# Antibody Fv design against a Levilactobacillus HTH protein

The target is an HTH cro/C1-type domain-containing protein from Levilactobacillus.

Target sequence: MANISFDDFLNDRLNDPQERKLFEEANVKFEVGYQLYQARQKANLSRQQLAQKVGLSANDIGQIERGEEVPLKTLQQVANGLDLKLTWNLESIIS

Starting Fv, with heavy (H:) and light (L:) chains each numbered sequentially: VH: QVQLVQSGAEVKKPGASVKVSCKASGYTFTNGLMHWVRQAPGQGLEYMGWIDPEDGDTNYAQKFQGRVTMTRDTSISTVYMEVRRLRSDDTAVYYCATGRYLLYVWGQGTLVTVSS VL: DIVMTQSPSSLSASVGDRVTITCRASQNVGNLLHWYQHEPGKAPKLLIYAASNLAGGVTSRFSGSGSGTDFTLTISTLQPEDFATYYCLQYSPSNSTFGGGTKVDIK

Modelled complex:
């Protein structure tokens, strides 16, 4: 039985680009958490190693990756530790 | 194919403990949380909590705090859920389910019967 | 805990009927509300995720709507395979809860 990432599994079910975009827009905190998880994995760091690098606890890293509410400052701190820049745009949802 | 396979039915006496296993296959075990849900006879679904296989962190619903322990063994892609100090109202079918933001793939369920 | 109040608790309907089931949350849950179908002897099955998105492989007879505190699952044309119990779940990393369920029986 082949292993696939959970993101690949979910993408197979959400293959309509329009529906995927709407899902991602509605769930920004979970998407950011997942992208940080992927970046940490690619950097070959444990949650504890990343936490030590950025001055947080392993529990803090886990909360962020699971999409729990955290201060924006904390998200930026973790992203910086992974050599990522956290940016965002605010767009009108009313035309 | 993503699959969760649970251990078999159990019969226990009040005051005992039960430990149900859930073996995952077909995906990277650490990519999603493992959730536990139960259903007592004639009742609805009841959420119990989750374990994060990445580091073993857990979160338990308030009702189960103090009686439930979840653990994992990443070497065999298996999660364990233990209920201690069993009572007759712990009789239920126990399900594991995986997902990051939803309970997407479910195990087949494990009937636990608590009777004197 | 967030209380999910689901109504009705049961209903009887005929094949071909339009069925509407509601969930009300005790506080704002955004759109992190999912709908599950549960047949006795089987594992629950995801129908709708994030209030209104149809899960893969689920017939378009099912639809969901709502946000915040009031949510609706609709079955447009009830089929024999739709007789089951339906549950809403509000998802939260720290406090997920199911509604009480709605049993849909054949009339």
């Amino acid at each position: 039985m082949a292993n696939i990432s959970f993101d690949d599994f979910l993408n197979d079910r959400l293959n309509d680009p329009q529906e995927r975009k709407l899902f991602e827009e509605a769930n920004v905190k979970f998407e950011v958490g997942y992208q940080l998880y992927q970046a940490r994995q690619k950097a070959n760091l444990s949650r504890q190693q990343l936490a030590q690098k950025v001055g947080l606890s392993a529990n803090d890293i886990g909360q962020i990756e699971r999409g729990e509410e955290v201060p924006l400052k904390t998200l930026q701190q973790v992203a910086n530790g992974l050599d990522l820049k956290l940016t965002w745009n605010l767009e009108s949802i009313i035309s | 194919q993503v699959q969760l396979v649970q251990s078999g039915a159990e019969v226990k006496k009040p005051g005992a403990s039960v430990k149900v296993s859930c073996k995952a296959s077909g995906y990277t075990f650490t990519n999603g949380l493992m959730h536990w849900v139960r259903q007592a006879p004639g009742q609805g679904l009841e959420y119990m909590g989750w374990i994060d296989p990445e580091d073993g962190d857990t979160n338990y619903a308030q009702k189960f705090q103090g009686r439930v322990t979840m653990t994992r063994d990443t070497s065999i892609s298996t999660v364990y859920m233990e209920v201690r100090r069993l009572r007759s109202d712990d009789t239920a079918v126990y399900y594991c389910a995986t997902g990051r933001y939803l309970l997407y793939v479910w195990g087949q369920g494990t009937l636990v019967t608590v009777s004197s | 805990d967030i209380v999910m109040t689901q109504s009705p608790s049961s209903l009887s309907a005929s094949v071909g009927d339009r069925v509407t089931i509601t969930c009300r949350a005790s506080q704002n849950v955004g759109n992190l509300l999912h709908w599950y179908q549960h047949e006795p002897g089987k594992a629950p099955k995801l129908l709708i995720y994030a209030a209104s998105n149809l899960a893969g492989g689920v017939t378009s007879r099912f639809s969901g709507s709502g946000s915040g505190t009031d949510f609706t699952l609709t079955i447009s044309t009830l089929q024999p395979e739709d007789f089951a119990t339906y549950y809403c779940l509000q998802y939260s990393p720290s406090n997920s809860t199911f509604g009480g369920g709605t049993k849909v029986d054949i009339k």

Every structure and effect on binding here is computed rather than measured, and unprefixed residues are the target's.

## The heavy-chain loops and light-chain framework

In round 1, introducing H:p.Gly26Met, H:p.Tyr27Ile and H:p.Glu54Asn lowers the predicted affinity. In CDR-H1, H:Met26 keeps the backbone hydrogen bond to Ile4, and H:Ile27 settles against Phe9. In CDR-H2, neutral H:Asn54 still touches Arg47 but loses the glutamate's salt bridge to Arg40 and hydrogen bond to Gln41. The pose also shifts, so the cause is hard to place. The starting design remains the incumbent.

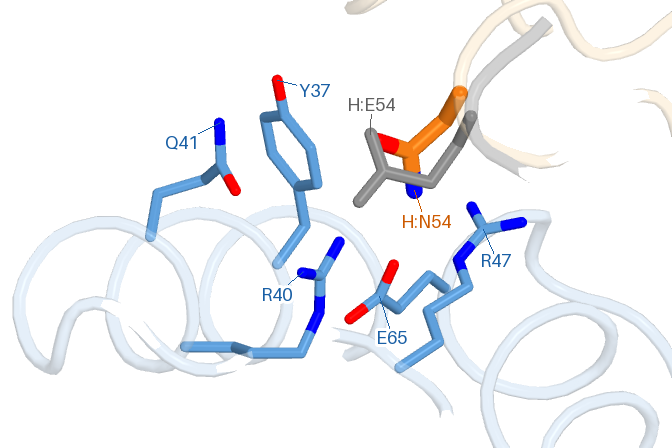
H:p.Glu54Asn near Arg40, Gln41 and Arg47, with the old side chain gray, the new one orange and target residues blue. Throughout, dashed lines are the polar contacts of just the one model drawn; the text follows the consensus of the predictions, so the two can differ.

For round 2, our model estimates that H:p.Gly26Val with H:p.Asp52Glu diminishes binding. H:Val26 loses the backbone bond to Ile4, perhaps because a β-branched residue restricts the loop. H:Glu52 preserves the salt bridges to Arg47 and Arg66, but its extra length may disturb its neighbours: H:Leu33 leaves Arg66 and H:Glu54 leaves Arg47. Neither substitution is kept.

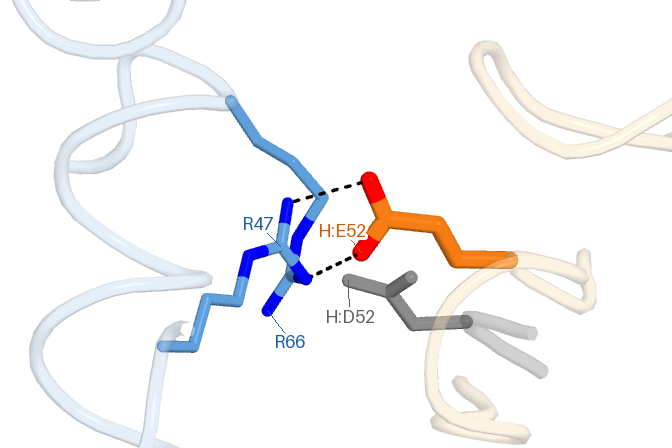
H:p.Asp52Glu beside Arg47 and Arg66.

By the model's reckoning, the round 3 variant, H:p.Asn31Leu with H:p.Arg100Gly, is a far weaker binder than the incumbent. H:Asn31 normally lies against Phe6 and hydrogen-bonds to Tyr37, while H:Arg100 in CDR-H3 rests on Phe6 and Tyr34 and bonds to the Glu65 backbone. The variant cannot be placed reliably, so its contacts are unknown. Disturbing both residues at this aromatic patch may remove an anchor, and the pair is dropped.

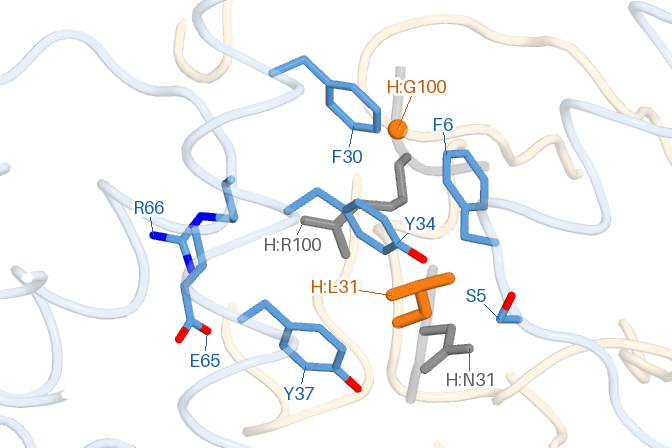
H:p.Asn31Leu and H:p.Arg100Gly near Phe6, Tyr34, Tyr37 and Glu65.

The thing to know about round 4, H:p.Tyr27Phe with L:p.Tyr49Asn, is that it leaves the predicted interaction about the same. H:Tyr27 only grazes Asn3 and Ile4, so its hydroxyl probably matters little, and H:Phe27 makes no lasting contact. Framework residue L:Asn49 meets Phe9 where the tyrosine met Leu14, and H:Asn31 loses its bond to Tyr37. The incumbent stays.

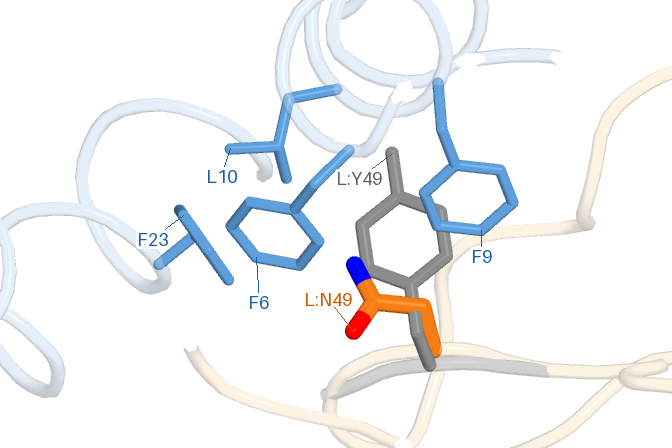
L:p.Tyr49Asn near Phe6, Phe9, Leu10 and Phe23, with the old binder superimposed on the new pose.

With H:p.Tyr27Asn and H:p.Asp55Glu in place in round 5, the binder is predicted to underperform the incumbent. H:Asn27 has no stable hold on the target. H:Glu55 touches Arg47 but lacks the aspartate's salt bridge. As the pose moves, H:Glu54 takes over that bridge, leaves Gln41 and approaches the like-charged Glu65. The acidic loop seems to need the right reach as well as the right charge. Both substitutions are discarded.

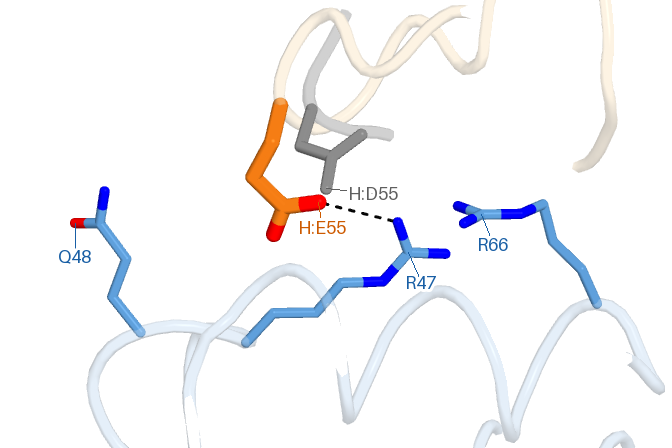
H:p.Asp55Glu near Arg47, Gln48 and Arg66.

## The surfaces around Phe6, Phe9 and Phe23

In round 6, introducing H:p.Asn31Val, L:p.Ala50Gly and L:p.Asn53Tyr raises the predicted affinity. H:Val31 gives up the hydrogen bond to Tyr37 but nestles among Phe6, Tyr34 and Tyr37, a natural setting for a compact nonpolar group. In CDR-L2, L:Tyr53 covers Glu19 and Phe23, where asparagine hardly reached. L:Gly50 largely releases Phe23, possibly making room for L:Leu32 and L:His34, which now meet that ring. The three are carried forward together as the new incumbent.

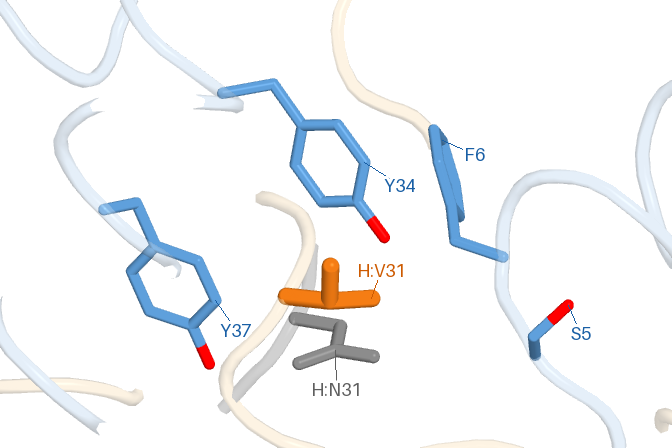
H:p.Asn31Val among Phe6, Tyr34 and Tyr37.

For round 7, our model estimates that H:p.Val31His, L:p.Asn31Ser and L:p.Tyr53Asn together diminish binding sharply. H:His31 hydrogen-bonds to Tyr37 but loses Tyr34. In CDR-L1, the shorter L:Ser31 gives up the asparagine's contact with Phe23 and bond to Asn27. L:Asn53 only brushes Glu19 and Phe23. Thinner coverage of both aromatic patches probably outweighs the added bond, and the incumbent stands.

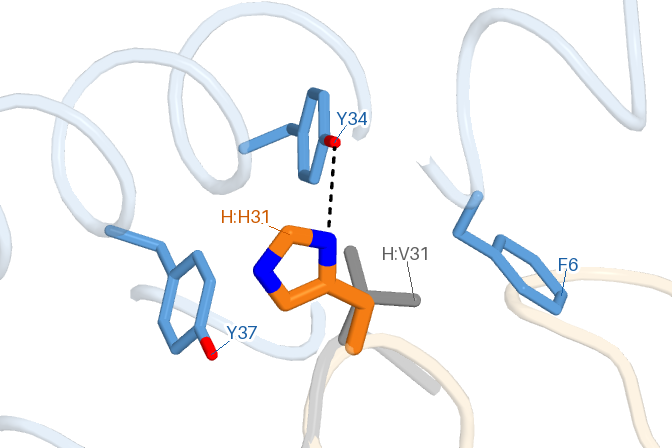
H:p.Val31His beside Phe6, Tyr34 and Tyr37.

By the model's reckoning, the round 8 variant, H:p.Asp57Ala with H:p.Tyr104Leu, is a stronger binder than the incumbent. H:Ala57 gives up a salt bridge to Arg66. In CDR-H3, H:Leu104 keeps Phe9 and Arg13 but loses the tyrosine's contacts with Leu10 and Leu14 and its hydrogen bonds to the target backbone. These losses do not explain the gain, although H:Asp52, which also pairs with Arg66, may make H:Asp57 dispensable. Both substitutions join the incumbent.

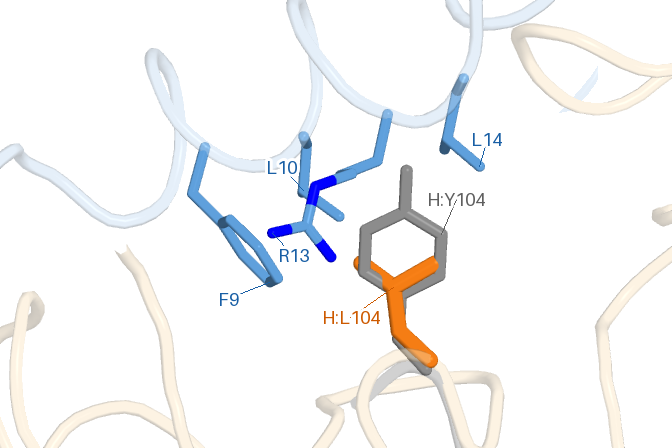
H:p.Tyr104Leu near Phe9, Leu10, Arg13 and Leu14.

The thing to know about round 9, H:p.Tyr27Lys with L:p.Tyr53Leu and L:p.Pro93Asp, is that it greatly weakens the predicted interaction. H:Lys27 loses the tyrosine's contact with Phe6. L:Leu53 keeps Phe23 and trades Glu19 for Leu22. In CDR-L3, L:Asp93 abandons the proline's place against Phe30 and Glu68, plausibly because a carboxylate suits neither a nonpolar ring nor another acid. All three are set aside.

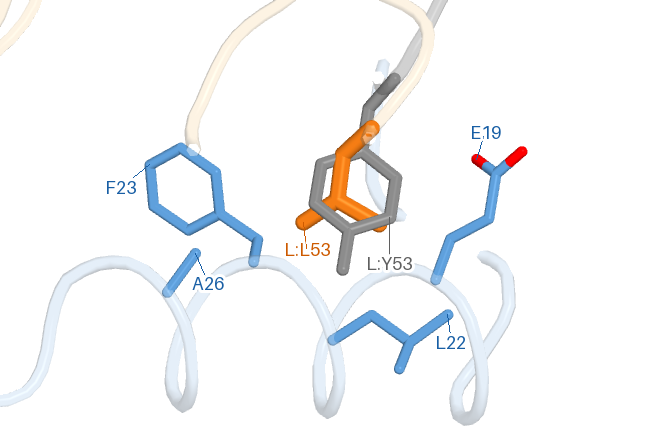
L:p.Tyr53Leu near Glu19, Leu22 and Phe23.

With L:p.Gly50Ala and L:p.Tyr53Asn in place in round 10, the binder is predicted to underperform the incumbent. L:Ala50 regains Phe23, but L:Asn53 scarcely reaches it or Glu19. L:Asn31 also leaves Phe23, and H:Tyr101 leaves Glu24. This reverses only the light-chain part of round 6, suggesting that the glycine and tyrosine contribute as a pair, so they stay.

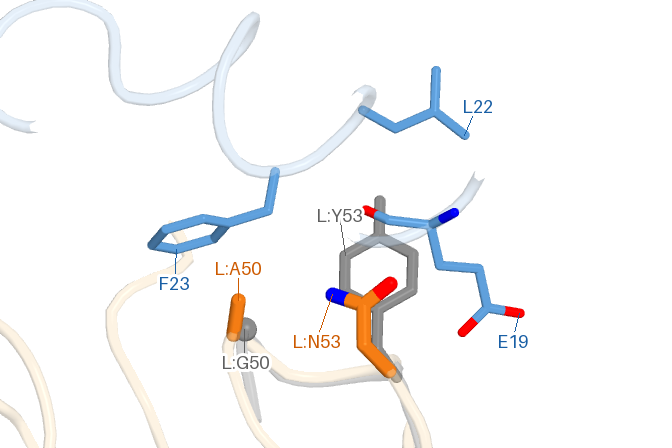
L:p.Tyr53Asn and L:p.Gly50Ala near Glu19, Leu22 and Phe23.

## The patch around Arg40 and Arg66

In round 11, introducing H:p.Leu33Pro alone raises the predicted affinity. Proline rests against Arg66 as leucine did, while the H:Thr30 backbone gains a hydrogen bond to Tyr37 and H:Glu54 closes against Arg40. The ring restricts backbone motion and may hold CDR-H1 in a shape that suits its neighbours. This variant becomes the incumbent.

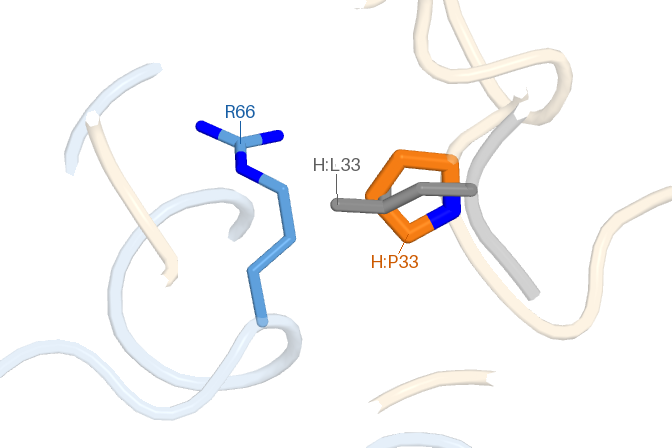
H:p.Leu33Pro beside Arg66.

For round 12, our model estimates that H:p.Glu54Asn with L:p.Leu54Ile hardly changes binding. H:Asn54 replaces the Arg40 salt bridge with a hydrogen bond and releases Gln41, which H:Thr30 picks up. L:Ile54 gains contact with Asn15, while H:Val2 and H:Gly26 lose Ile4. The charge on H:Glu54 thus looks replaceable in this setting, so it may not explain round 1. The incumbent is retained.

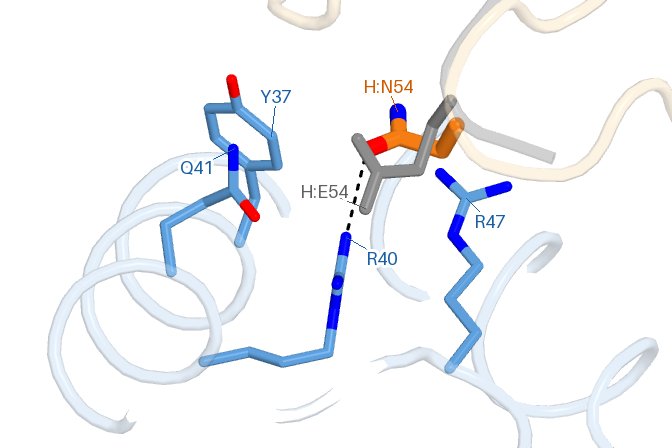
H:p.Glu54Asn near Tyr37, Arg40, Gln41 and Arg47.

## The target's N-terminal half

By the model's reckoning, the round 13 variant, H:p.Val31Asn with L:p.Gly50Ala, is a far weaker binder than the incumbent. H:Asn31 touches Phe6 and Tyr37 but not Tyr34, and L:Ala50 finds no stable contact. H:Tyr101 also loses its bond to Arg20. Since L:Tyr53 is still present, it seems insufficient without its round 6 partners. Neither reversion is kept.

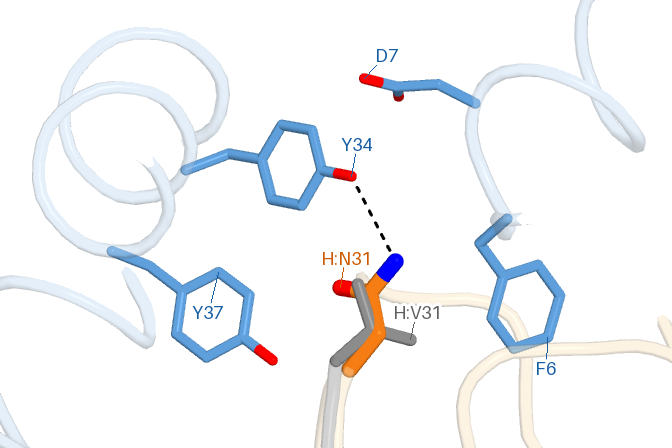
H:p.Val31Asn near Phe6, Tyr34 and Tyr37.

The thing to know about round 14, L:p.Gly56Phe alone, is that it weakens the predicted interaction. The new CDR-L2 ring reaches Leu10, Arg13, Leu14 and Phe23, but the glycine's backbone hydrogen bond to Arg13 disappears. H:Gly26 and H:Tyr101 also lose their bonds to Ile4 and Arg20. The bulk probably prevents a close backbone approach, costing more than the added packing returns. Glycine stays.

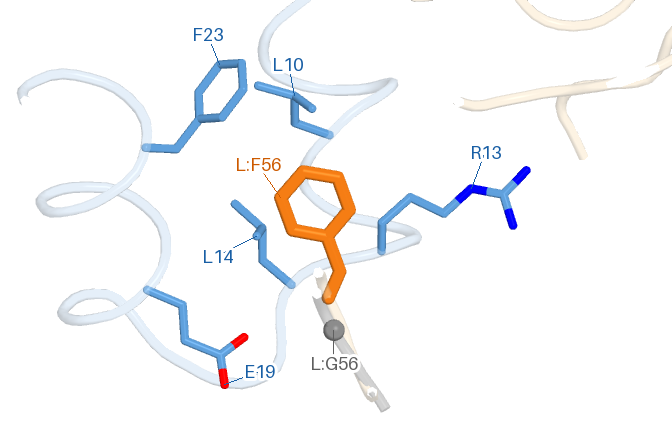
L:p.Gly56Phe near Leu10, Arg13, Leu14 and Phe23, with the old binder superimposed on the new pose.

With H:p.Arg100Gly and L:p.Tyr53Asn in place in round 15, the binder is predicted to fall far below the incumbent. Glycine cannot reproduce the arginine's packing against Phe6 and Tyr34 or its bond to the Phe30 backbone. L:Asn53 withdraws from Glu19 and Phe23, only skimming Leu22. The pose shifts, and H:Glu54 loses contact with Arg40 and Gln41. Together with round 3, this suggests that H:Arg100 is an anchor, though it is never changed alone. The pair is dropped.

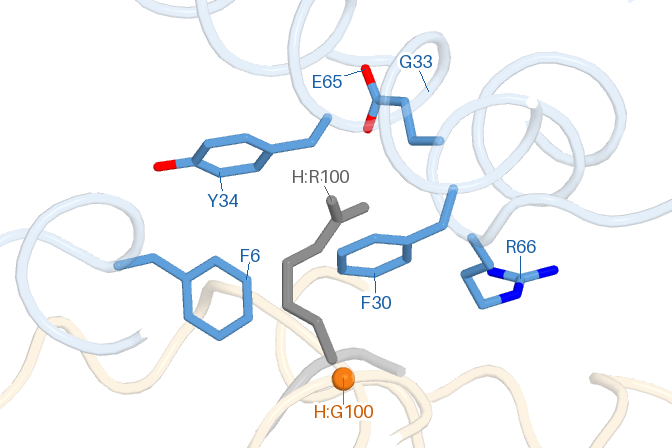
H:p.Arg100Gly near Phe6, Phe30 and Tyr34.

In round 16, introducing H:p.Tyr27Arg and L:p.Leu54Pro lowers the predicted affinity. H:Arg27 loses the backbone bond to Asn3, and neighbouring H:Val2 and H:Gly26 release Ile4. L:Pro54, like the leucine, stays at the margin near Glu19. An aromatic ring at H:27 may support the loop, since only the phenylalanine variant holds level, but every replacement comes with other substitutions. The incumbent is unchanged.

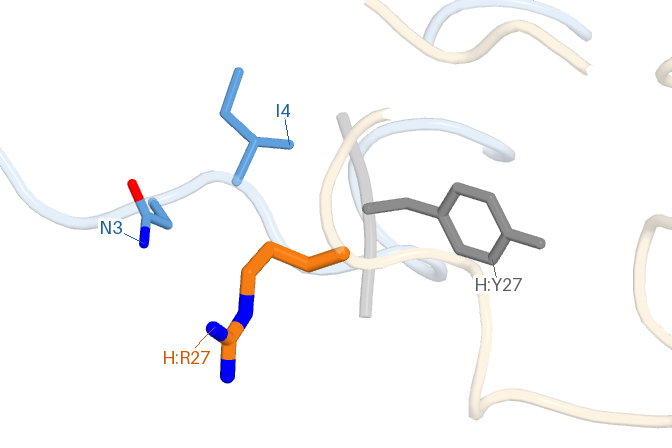
H:p.Tyr27Arg beside Asn3 and Ile4.

## The whole interface

The best design is the round 11 variant, which has a confidently modelled interface and is predicted to bind far better than the start. It carries H:p.Asn31Val, H:p.Leu33Pro, H:p.Asp57Ala, H:p.Tyr104Leu, L:p.Ala50Gly and L:p.Asn53Tyr.

Final sequence: VH: QVQLVQSGAEVKKPGASVKVSCKASGYTFTVGPMHWVRQAPGQGLEYMGWIDPEDGATNYAQKFQGRVTMTRDTSISTVYMEVRRLRSDDTAVYYCATGRYLLLVWGQGTLVTVSS VL: DIVMTQSPSSLSASVGDRVTITCRASQNVGNLLHWYQHEPGKAPKLLIYGASYLAGGVTSRFSGSGSGTDFTLTISTLQPEDFATYYCLQYSPSNSTFGGGTKVDIK

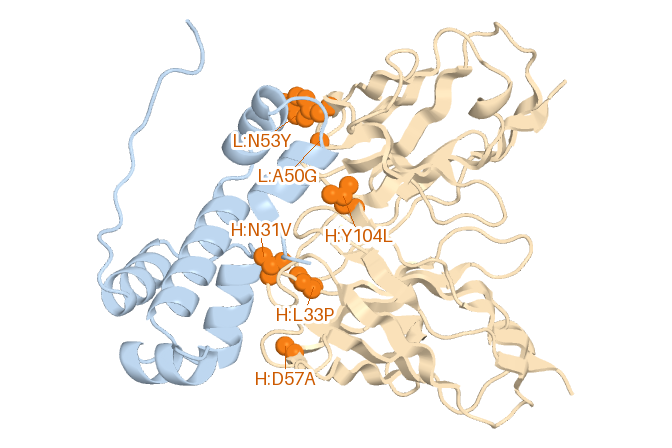
The final complex, with the target pale blue, the binder pale orange and side chains that differ from the start as orange spheres.

The predictions favor close coverage of the target's aromatic residues. Phe6, Tyr34 and Tyr37 suit a compact nonpolar residue at H:31 beside the long H:Arg100, and leucine suffices at H:104 against Phe9. Phe23 suits tyrosine at L:53 with glycine at L:50, while H:Tyr101 and L:Pro93 cover Phe30. Arg47 and Arg66 favor short acids at H:52 and H:55 and proline at H:33, whereas charge at H:54 and H:57 appears optional.

The predictions argue against bulk at L:56 and, less firmly because those substitutions come in groups, against enlarging H:Gly26, lengthening the aspartates, placing nonaromatic residues at H:27 or an acid at L:93, and trimming the side chains that cover Phe6 and Phe23.